Researcher: The target is an SRPBCC domain-containing protein from Sphingobacterium.

Target sequence: MEEIPIIAKARIQILKPIEEVFDAIVNPDRINKYFVAHSTGILKSNTTVQWKFPEFEEFYPIHCKDIIPNEKISFNWDPANPQMTVDIALEQAGDATIVTVKEGNFSDHKDAVQQAIGQTEGWANFLVCLKAYLEYGINLRNGAFDFIRDNHSQ

Starting minibinder: MKTKEEILKILKEAFEELEEFPPPLVFILKIGKDIWILSITEKYVVVSRAGRPKWFNKDKKPVKWKVKDKEEILKALKEVVEYLKKEAKK

In silico complex, binder last:
């Protein structure tokens, strides 16, 4: 009996050329304007960069897999589950770009559906923030997750 | 010498007294049953169990030490070693 995969998935269309969308994701000086507080380097195949999110104190290592210009950005950010991947696929749609994010497979993990729901929520927010940045020059994520900070009792 | 080679020989003698370490620095450490992330920045030393970012259902909170200079980072790293020793015994 084949198990049904449980995958977080989110999609958006961005009214910008595919090259501009790709650069906005891999470039540390751009992704820090809509998603992270800090990135330590350009995403390149088989390298590791560090991401810092505004609402968390720790850095998260981003282990890049395939980074294919204007096509694919694939990485792992869960060192405890190194076979899990985040896959960002770019597809040209006329003068626009369709961005699809998938993360998984959660089928063999505890609370798989809740994990996939949570990651889908996060990736949908990433895509909306990316679109707002590229099309309107707005950091929509600024302050957006301050309510989940862990440091109120310090 | 066992508690993971006495926590990597006291984090390789506090990373050889933090010479040539530009922040941010991130280390992944397997200590005991767990994989740990140690982050060192200009303002914090942070240790947490490894995992992907979880915005809504974080399993355990990181432990952090506020720091302002090299000397405080070195002191925090010694405290990290003691913390990891305790966690490894669980």
């Amino acid at each position: 009996m084949e198990e049904i995969p449980i995958i977080a998935k989110a999609r958006i269309q961005i009214l910008k050329p595919i090259e501009e969308v790709f650069d906005a994701i891999v470039n540390p000086d751009r992704i820090n304007k809509y998603f992270v507080a800090h990135s330590t380097g350009i995403l390149k195949s088989n390298t590791t960069v560090q991401w810092k999110f505004p609402e968390f104190e720790e850095f998260y290592p981003i282990h890049c897999k395939d980074i294919i210009p204007n096509e694919k950005i694939s990485f792992n950010w869960d060192p405890a589950n190194p076979q899990m991947t985040v896959d960002i696929a770019l597809e040209q749609a006329g003068d626009a770009t369709i961005v699809t994010v998938k993360e998984g497979n959660f089928s063999d993990h505890k609370d798989a559906v809740q994990q996939a729901i949570g990651q889908t929520e996060g990736w949908a927010n990433f895509l909306v923030c990316l679109k707002a940045y590229l099309e309107y020059g707005i950091n929509l994520r600024n302050g957006a997750f301050d309510f989940i900070r862990d440091n109120h009792s310090q | 010498m066992k508690t993971k080679e006495e926590i990597l020989k006291i984090l390789k003698e506090a990373f050889e007294e933090l010479e040539e370490f530009p922040p941010p620095l991130v280390f992944i450490l397997k200590i005991g049953k767990d994989i740990w992330i140690l982050s060192i920045t200009e303002k914090y030393v942070v240790v947490s169990r490894a995992g992907r970012p979880k915005w809504f259902n974080k399993d355990k909170k990181p432990v952090k030490w506020k720091v302002k200079d090299k000397e405080e980072i070195l002191k925090a790293l010694k405290e990290v070693v003691e913390y990891l020793k305790k966690e490894a015994k669980k």

Modeller: Every structure, and every gain, loss or lack of effect, is a computational estimate rather than a measurement.

Researcher: What happens if the binder's tryptophan 55 goes to histidine and lysine 61 to arginine?

Modeller: Predicted binding is reduced. One loop change shrinks an aromatic ring system and the other keeps a positive charge. Neither the starting design nor this variant docks reliably, so contacts cannot explain the difference. The start remains the template, the best design so far.

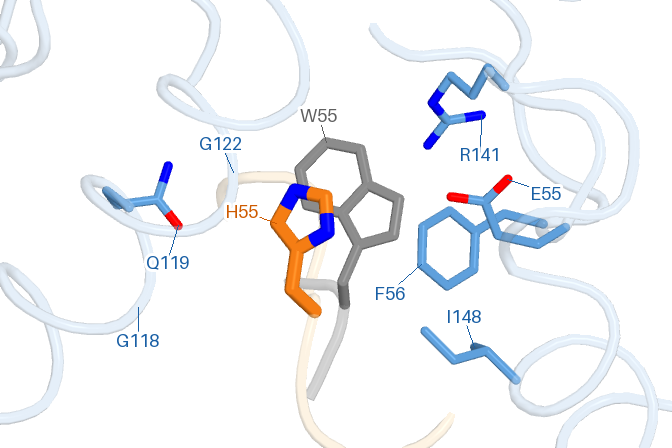
Tryptophan 55 to histidine near target Glu55, Phe56 and Ile148, with the old side chain gray, the new one orange and target residues blue. Throughout, dashed lines are the polar contacts of just the one model drawn; the text follows the consensus of the predictions, so the two can differ.

Researcher: And glycine 51 to tryptophan, with lysine 61 to aspartate?

Modeller: Predicted affinity falls. These add bulk at a flexible loop position and reverse a charge, but the binding mode is still unresolved.

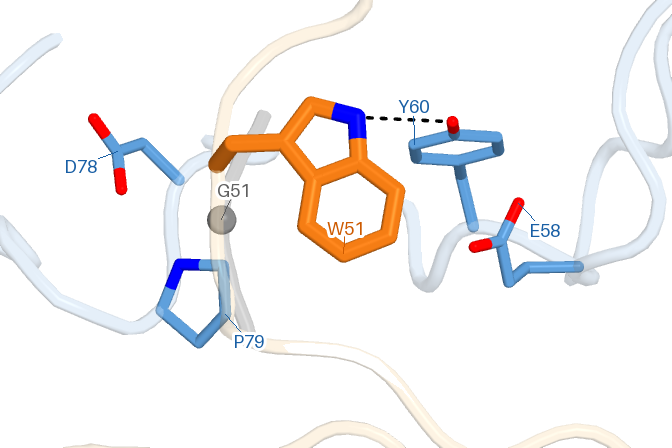
Glycine 51 to tryptophan, with target Tyr60, Asp78 and Pro79.

Researcher: What about serine 39 to methionine and lysine 58 to leucine?

Modeller: That pair underperforms in silico. Polar side chains in the second strand and a loop become hydrophobic, without giving the binder a definite place on the target.

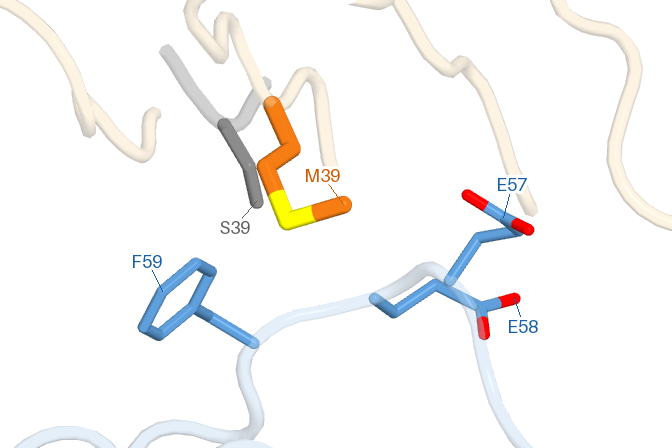
Serine 39 to methionine, with target Glu57, Glu58 and Phe59.

Researcher: How do arginine 52 to lysine and phenylalanine 56 to leucine fare?

Modeller: They are predicted to impair binding. The loop keeps its charge and hydrophobic character but loses a guanidinium group and a ring. With the docking uncertain, I cannot say which matters.

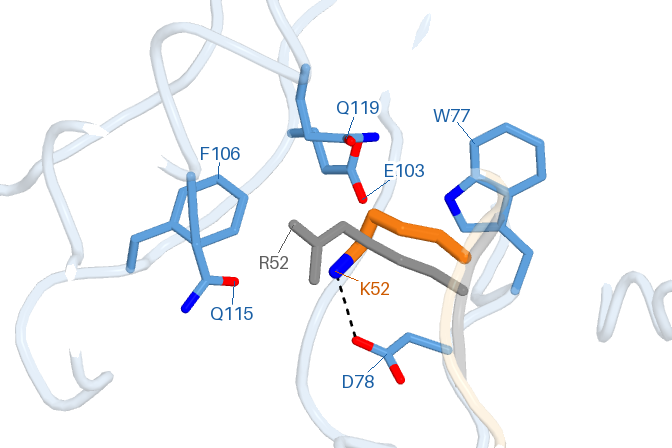
Arginine 52 to lysine, with target Trp77, Asp78 and Gln119.

Researcher: Suppose the step is valine 26 to tyrosine and arginine 52 to phenylalanine.

Modeller: Predicted binding is reduced. Aromatic rings enter the first strand and a loop, but no trustworthy complex emerges to interpret.

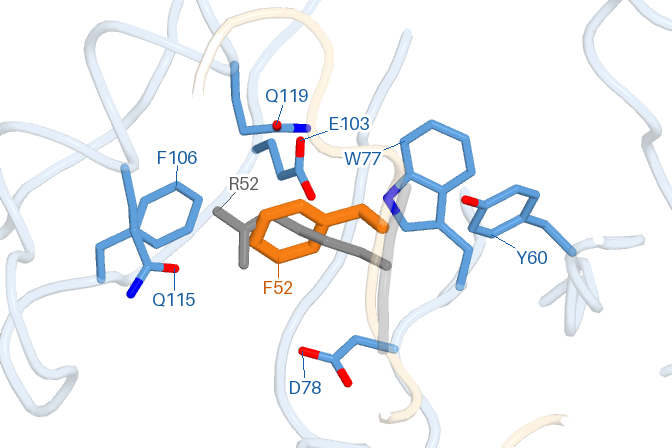
Arginine 52 to phenylalanine, with target Trp77, Asp78 and Phe106.

Researcher: And glycine 51 to phenylalanine, with lysine 58 to tryptophan?

Modeller: Predicted affinity drops. Both loop positions offer more surface to bury, yet the binder's placement stays uncertain.

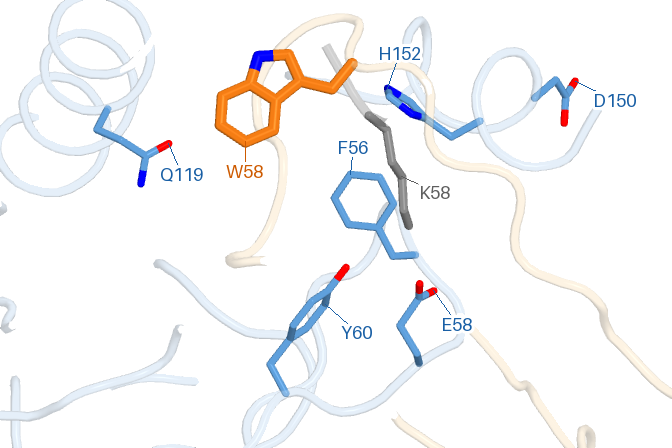
Lysine 58 to tryptophan, with target Phe56, Glu58 and His152.

Researcher: What comes of valine 26 to serine and tryptophan 55 to arginine?

Modeller: The variant underperforms the template in silico. It trades hydrophobic side chains for polar ones, again with no dependable contacts to compare.

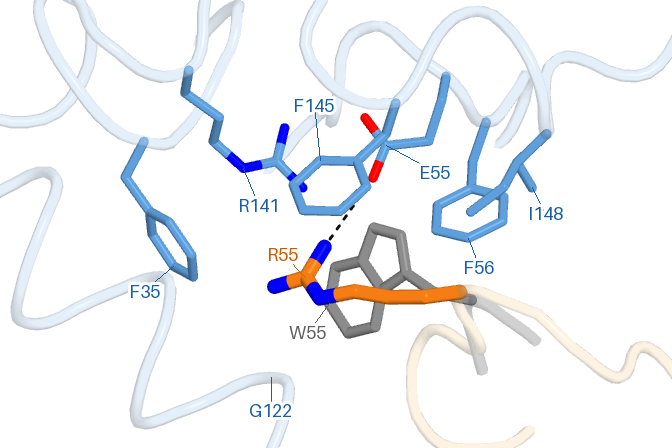
Tryptophan 55 to arginine, with target Glu55, Phe56 and Arg141.

Researcher: How about serine 48 to lysine and lysine 60 to arginine?

Modeller: Predicted binding is greatly improved, and the binder now has a well-defined pose. Its Lys48, on the third strand, forms a salt bridge with target Glu58 and hydrogen bonds to target Tyr60 and His152. Lysine has a reach and a charge that serine lacks. Binder Arg60, in a loop, only grazes that histidine. The contacts point toward Lys48, though the pairing leaves the credit unsettled. Both changes enter the template.

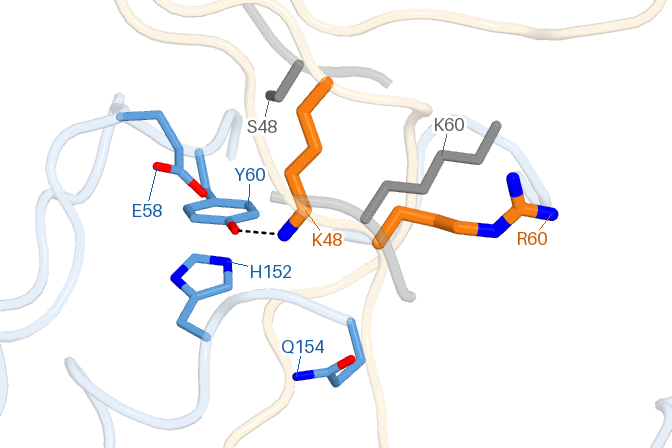
Serine 48 to lysine and lysine 60 to arginine, with target Glu58, Tyr60 and His152.

Researcher: On that template, what do tryptophan 55 to serine and aspartate 59 to alanine do?

Modeller: Predicted affinity falls sharply, and the pose becomes unreliable. In the template, binder Trp55 nestles against target Phe53, Glu55, Phe56, Trp77 and Ile148, and hydrogen bonds to that glutamate. Binder Asp59 merely brushes target His152 and Gln154. Serine cannot cover such a broad, largely hydrophobic patch, so losing the indole is the likelier cause.

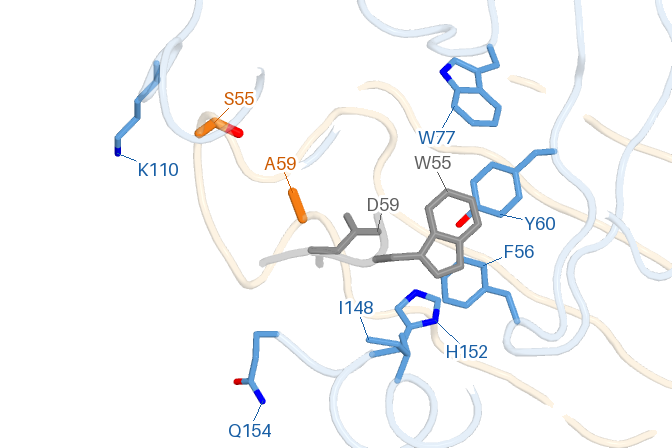
Tryptophan 55 to serine and aspartate 59 to alanine, overlaid on the template's pose, with target Phe56, Trp77, Ile148 and His152.

Researcher: And isoleucine 28 to methionine, with phenylalanine 56 to asparagine?

Modeller: These are predicted to impair binding. On the binder's first strand, methionine rests on target Pro79 as isoleucine does. Binder Phe56, however, lies against the target's helical Gly118, Glu121 and Gly122, plus Phe145, whereas asparagine holds no lasting contact. Glycines leave a flat helix surface that probably suits a ring.

Binder Ile37 also loses target Tyr60, and binder Asn57 loses its hydrogen bond to the target's Gln114 backbone, although binder Pro53 picks up target Phe53.

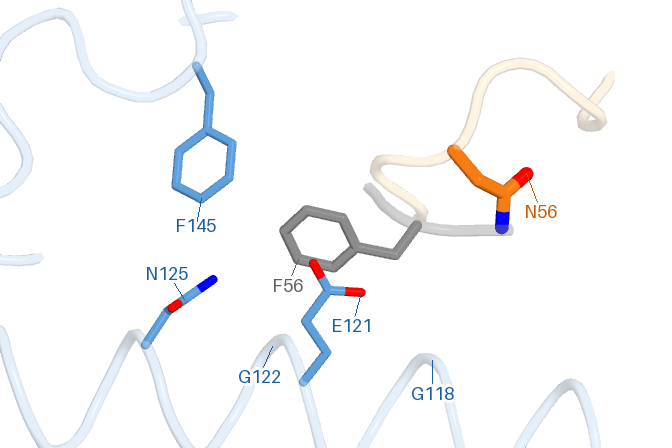
Phenylalanine 56 to asparagine, with target Gly118, Gly122 and Phe145.

Researcher: What about arginine 52 to proline and phenylalanine 56 to tyrosine?

Modeller: Predicted binding is heavily reduced, with no clear docking left. The template's Arg52 runs along target Trp77, Asp78, Phe106 and Gln119, hydrogen bonding to target Gln115 and Gln119. Proline cannot supply those bonds and constrains the loop. Tyrosine's hydroxyl might also crowd the helix where binder Phe56 sits, so either change could be responsible.

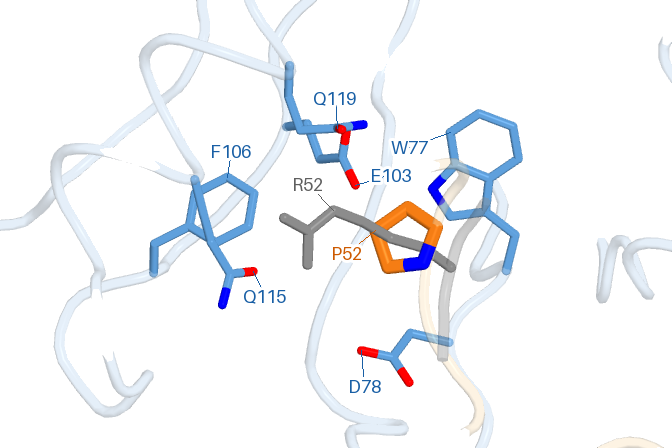
Arginine 52 to proline, with target Trp77, Gln115 and Gln119.

Researcher: How does tryptophan 55 to proline go, alongside lysine 78 to asparagine?

Modeller: It underperforms badly in silico, and the pose dissolves into uncertainty. Binder Lys78, in the second helix, has no persistent target contact to lose. Removing binder Trp55 from its aromatic neighbours is the more plausible explanation, as it is with serine.

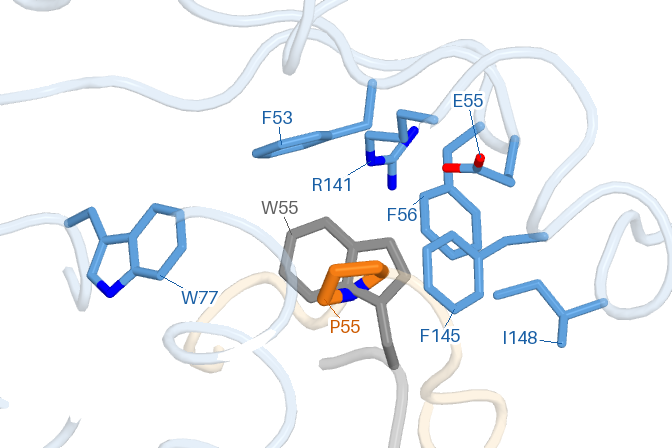
Tryptophan 55 to proline, with target Phe53, Phe56 and Trp77.

Researcher: And isoleucine 35 to threonine, with isoleucine 37 to leucine?

Modeller: Predicted affinity rises. Both sit on the binder's second strand. Threonine gives up faint contacts with target Pro79 and Ala80, while leucine keeps target Tyr60 and adds target Glu58. Branching farther from the backbone may help it fit there, though neither change is tested alone. Meanwhile binder Pro53 gains target Phe53, and binder Phe56 slips off target Gly118. This becomes the template.

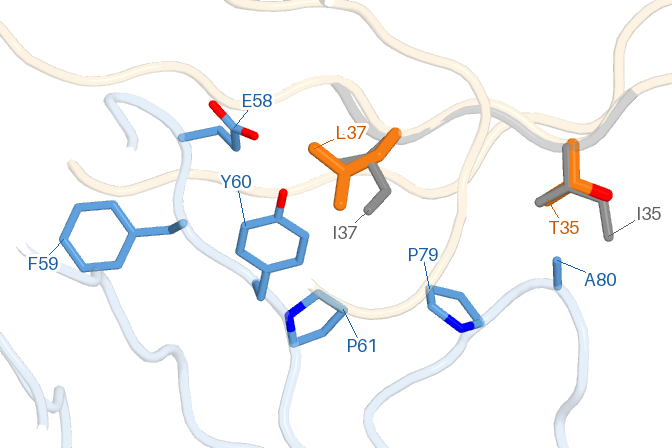
Isoleucine 37 to leucine and isoleucine 35 to threonine, with target Glu58, Tyr60, Pro79 and Ala80.

Researcher: What follows from arginine 52 to alanine and aspartate 59 to tryptophan?

Modeller: Predicted binding is strongly reduced. Binder Ala52 still touches target Trp77 and Asp78, but loses target Phe106 and the hydrogen bonds to both glutamines, which suggests that arginine's length and polar tip matter. Binder Trp59 finds no stable partner, where aspartate skims target His152. Binder Thr35 gains target Ala80, while binder Phe56 loses target Glu121.

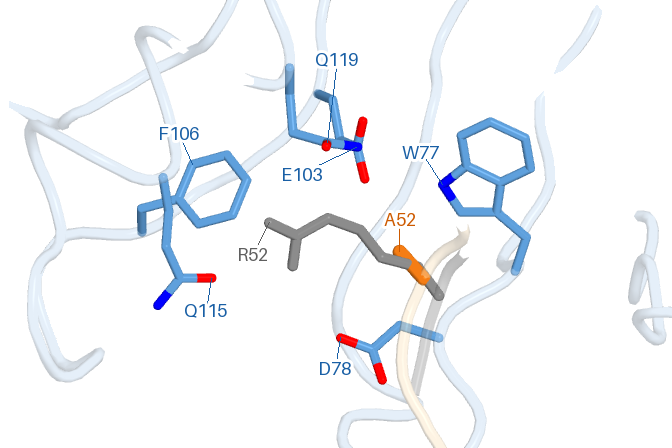
Arginine 52 to alanine, with target Asp78, Phe106, Gln115 and Gln119.

Researcher: And serine 39 to arginine, with lysine 48 to leucine?

Modeller: Predicted affinity plunges, leaving no convincing pose. The template's Ser39 sits against target Glu58 and hydrogen bonds to the backbone of target Phe59, in a spot arginine may overfill. Leucine cannot reproduce binder Lys48's salt bridge to target Glu58 or its hydrogen bond to target Tyr60. Both changes disturb the same target loop, so the blame cannot be divided.

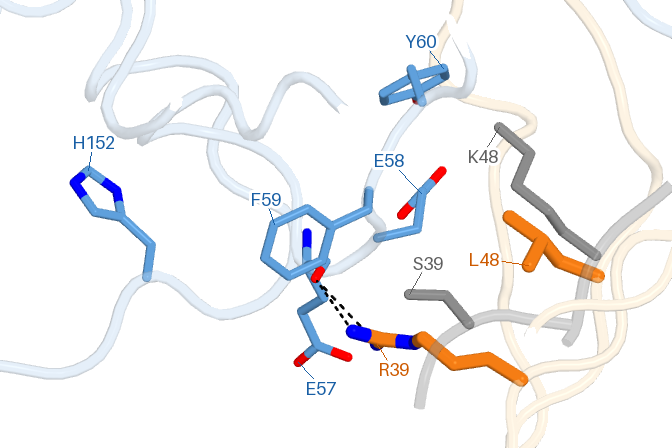
Serine 39 to arginine and lysine 48 to leucine, with target Glu58, Phe59 and Tyr60.

Researcher: What about threonine 41 to serine and proline 62 to alanine?

Modeller: The pair outperforms the template in silico and is kept. Binder Ser41 meets target Phe59 as threonine does, and binder Ala62 touches target His152 more lightly than proline. Those contacts do not explain the gain. Elsewhere, binder Arg52 adds a backbone hydrogen bond with target Asp78 and binder Phe56 regains target Gly118, so these smaller loop residues may let the binder settle differently.

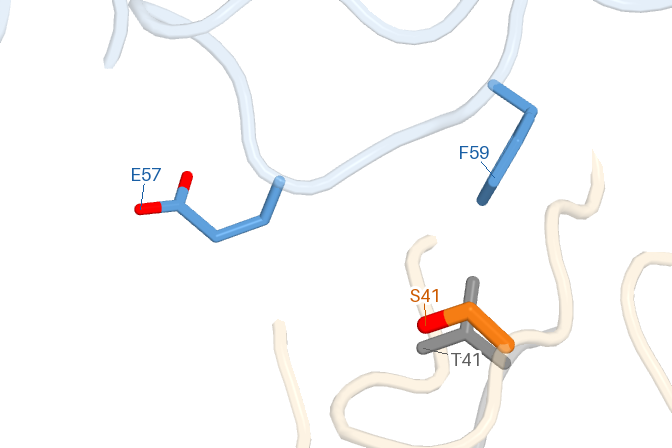
Threonine 41 to serine, with target Glu57 and Phe59.

Researcher: Which design is best overall?

Modeller: That one, with predicted binding greatly improved over the start and a confidently modelled interface. It carries Thr35, Leu37, Ser41, Lys48, Arg60 and Ala62.

Final sequence: MKTKEEILKILKEAFEELEEFPPPLVFILKIGKDTWLLSISEKYVVVKRAGRPKWFNKDRKAVKWKVKDKEEILKALKEVVEYLKKEAKK

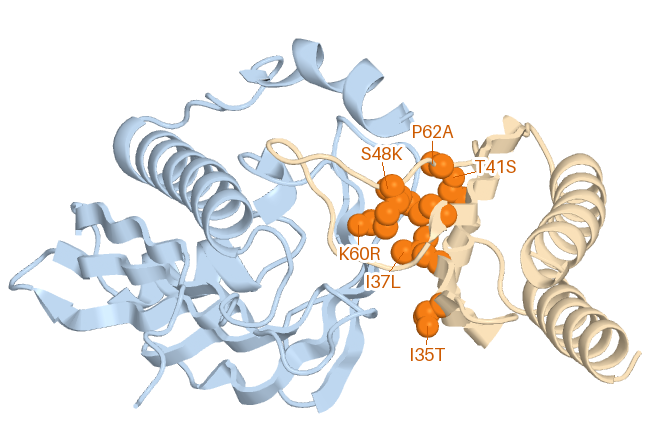
The final complex, with the target pale blue, the binder pale orange and side chains that differ from the start as orange spheres.

Researcher: So what does this target want from a binder?

Modeller: The predictions favor a sheet laid against the target's Glu57 to Pro61 stretch. There, binder Lys48 supplies a long, positive side chain for target Glu58, and binder Ser39 a small hydrogen-bonding one for the target's backbone. Binder Val26 adds hydrophobic packing on target Phe59, and binder Leu37 on target Tyr60.

They also favor a binder loop bearing Arg52, Trp55 and Phe56. The arginine forms a salt bridge with target Asp78 and reaches target Gln115 and Gln119. The tryptophan covers the aromatic patch of target Phe53, Phe56 and Trp77, and the phenylalanine lies over target Gly118 and Gly122.

Since every step pairs changes, individual roles remain inferences. Still, the predictions argue against shortening the binder's Arg52, replacing its Trp55, making position 56 polar, enlarging Ser39 or removing the charge at Lys48.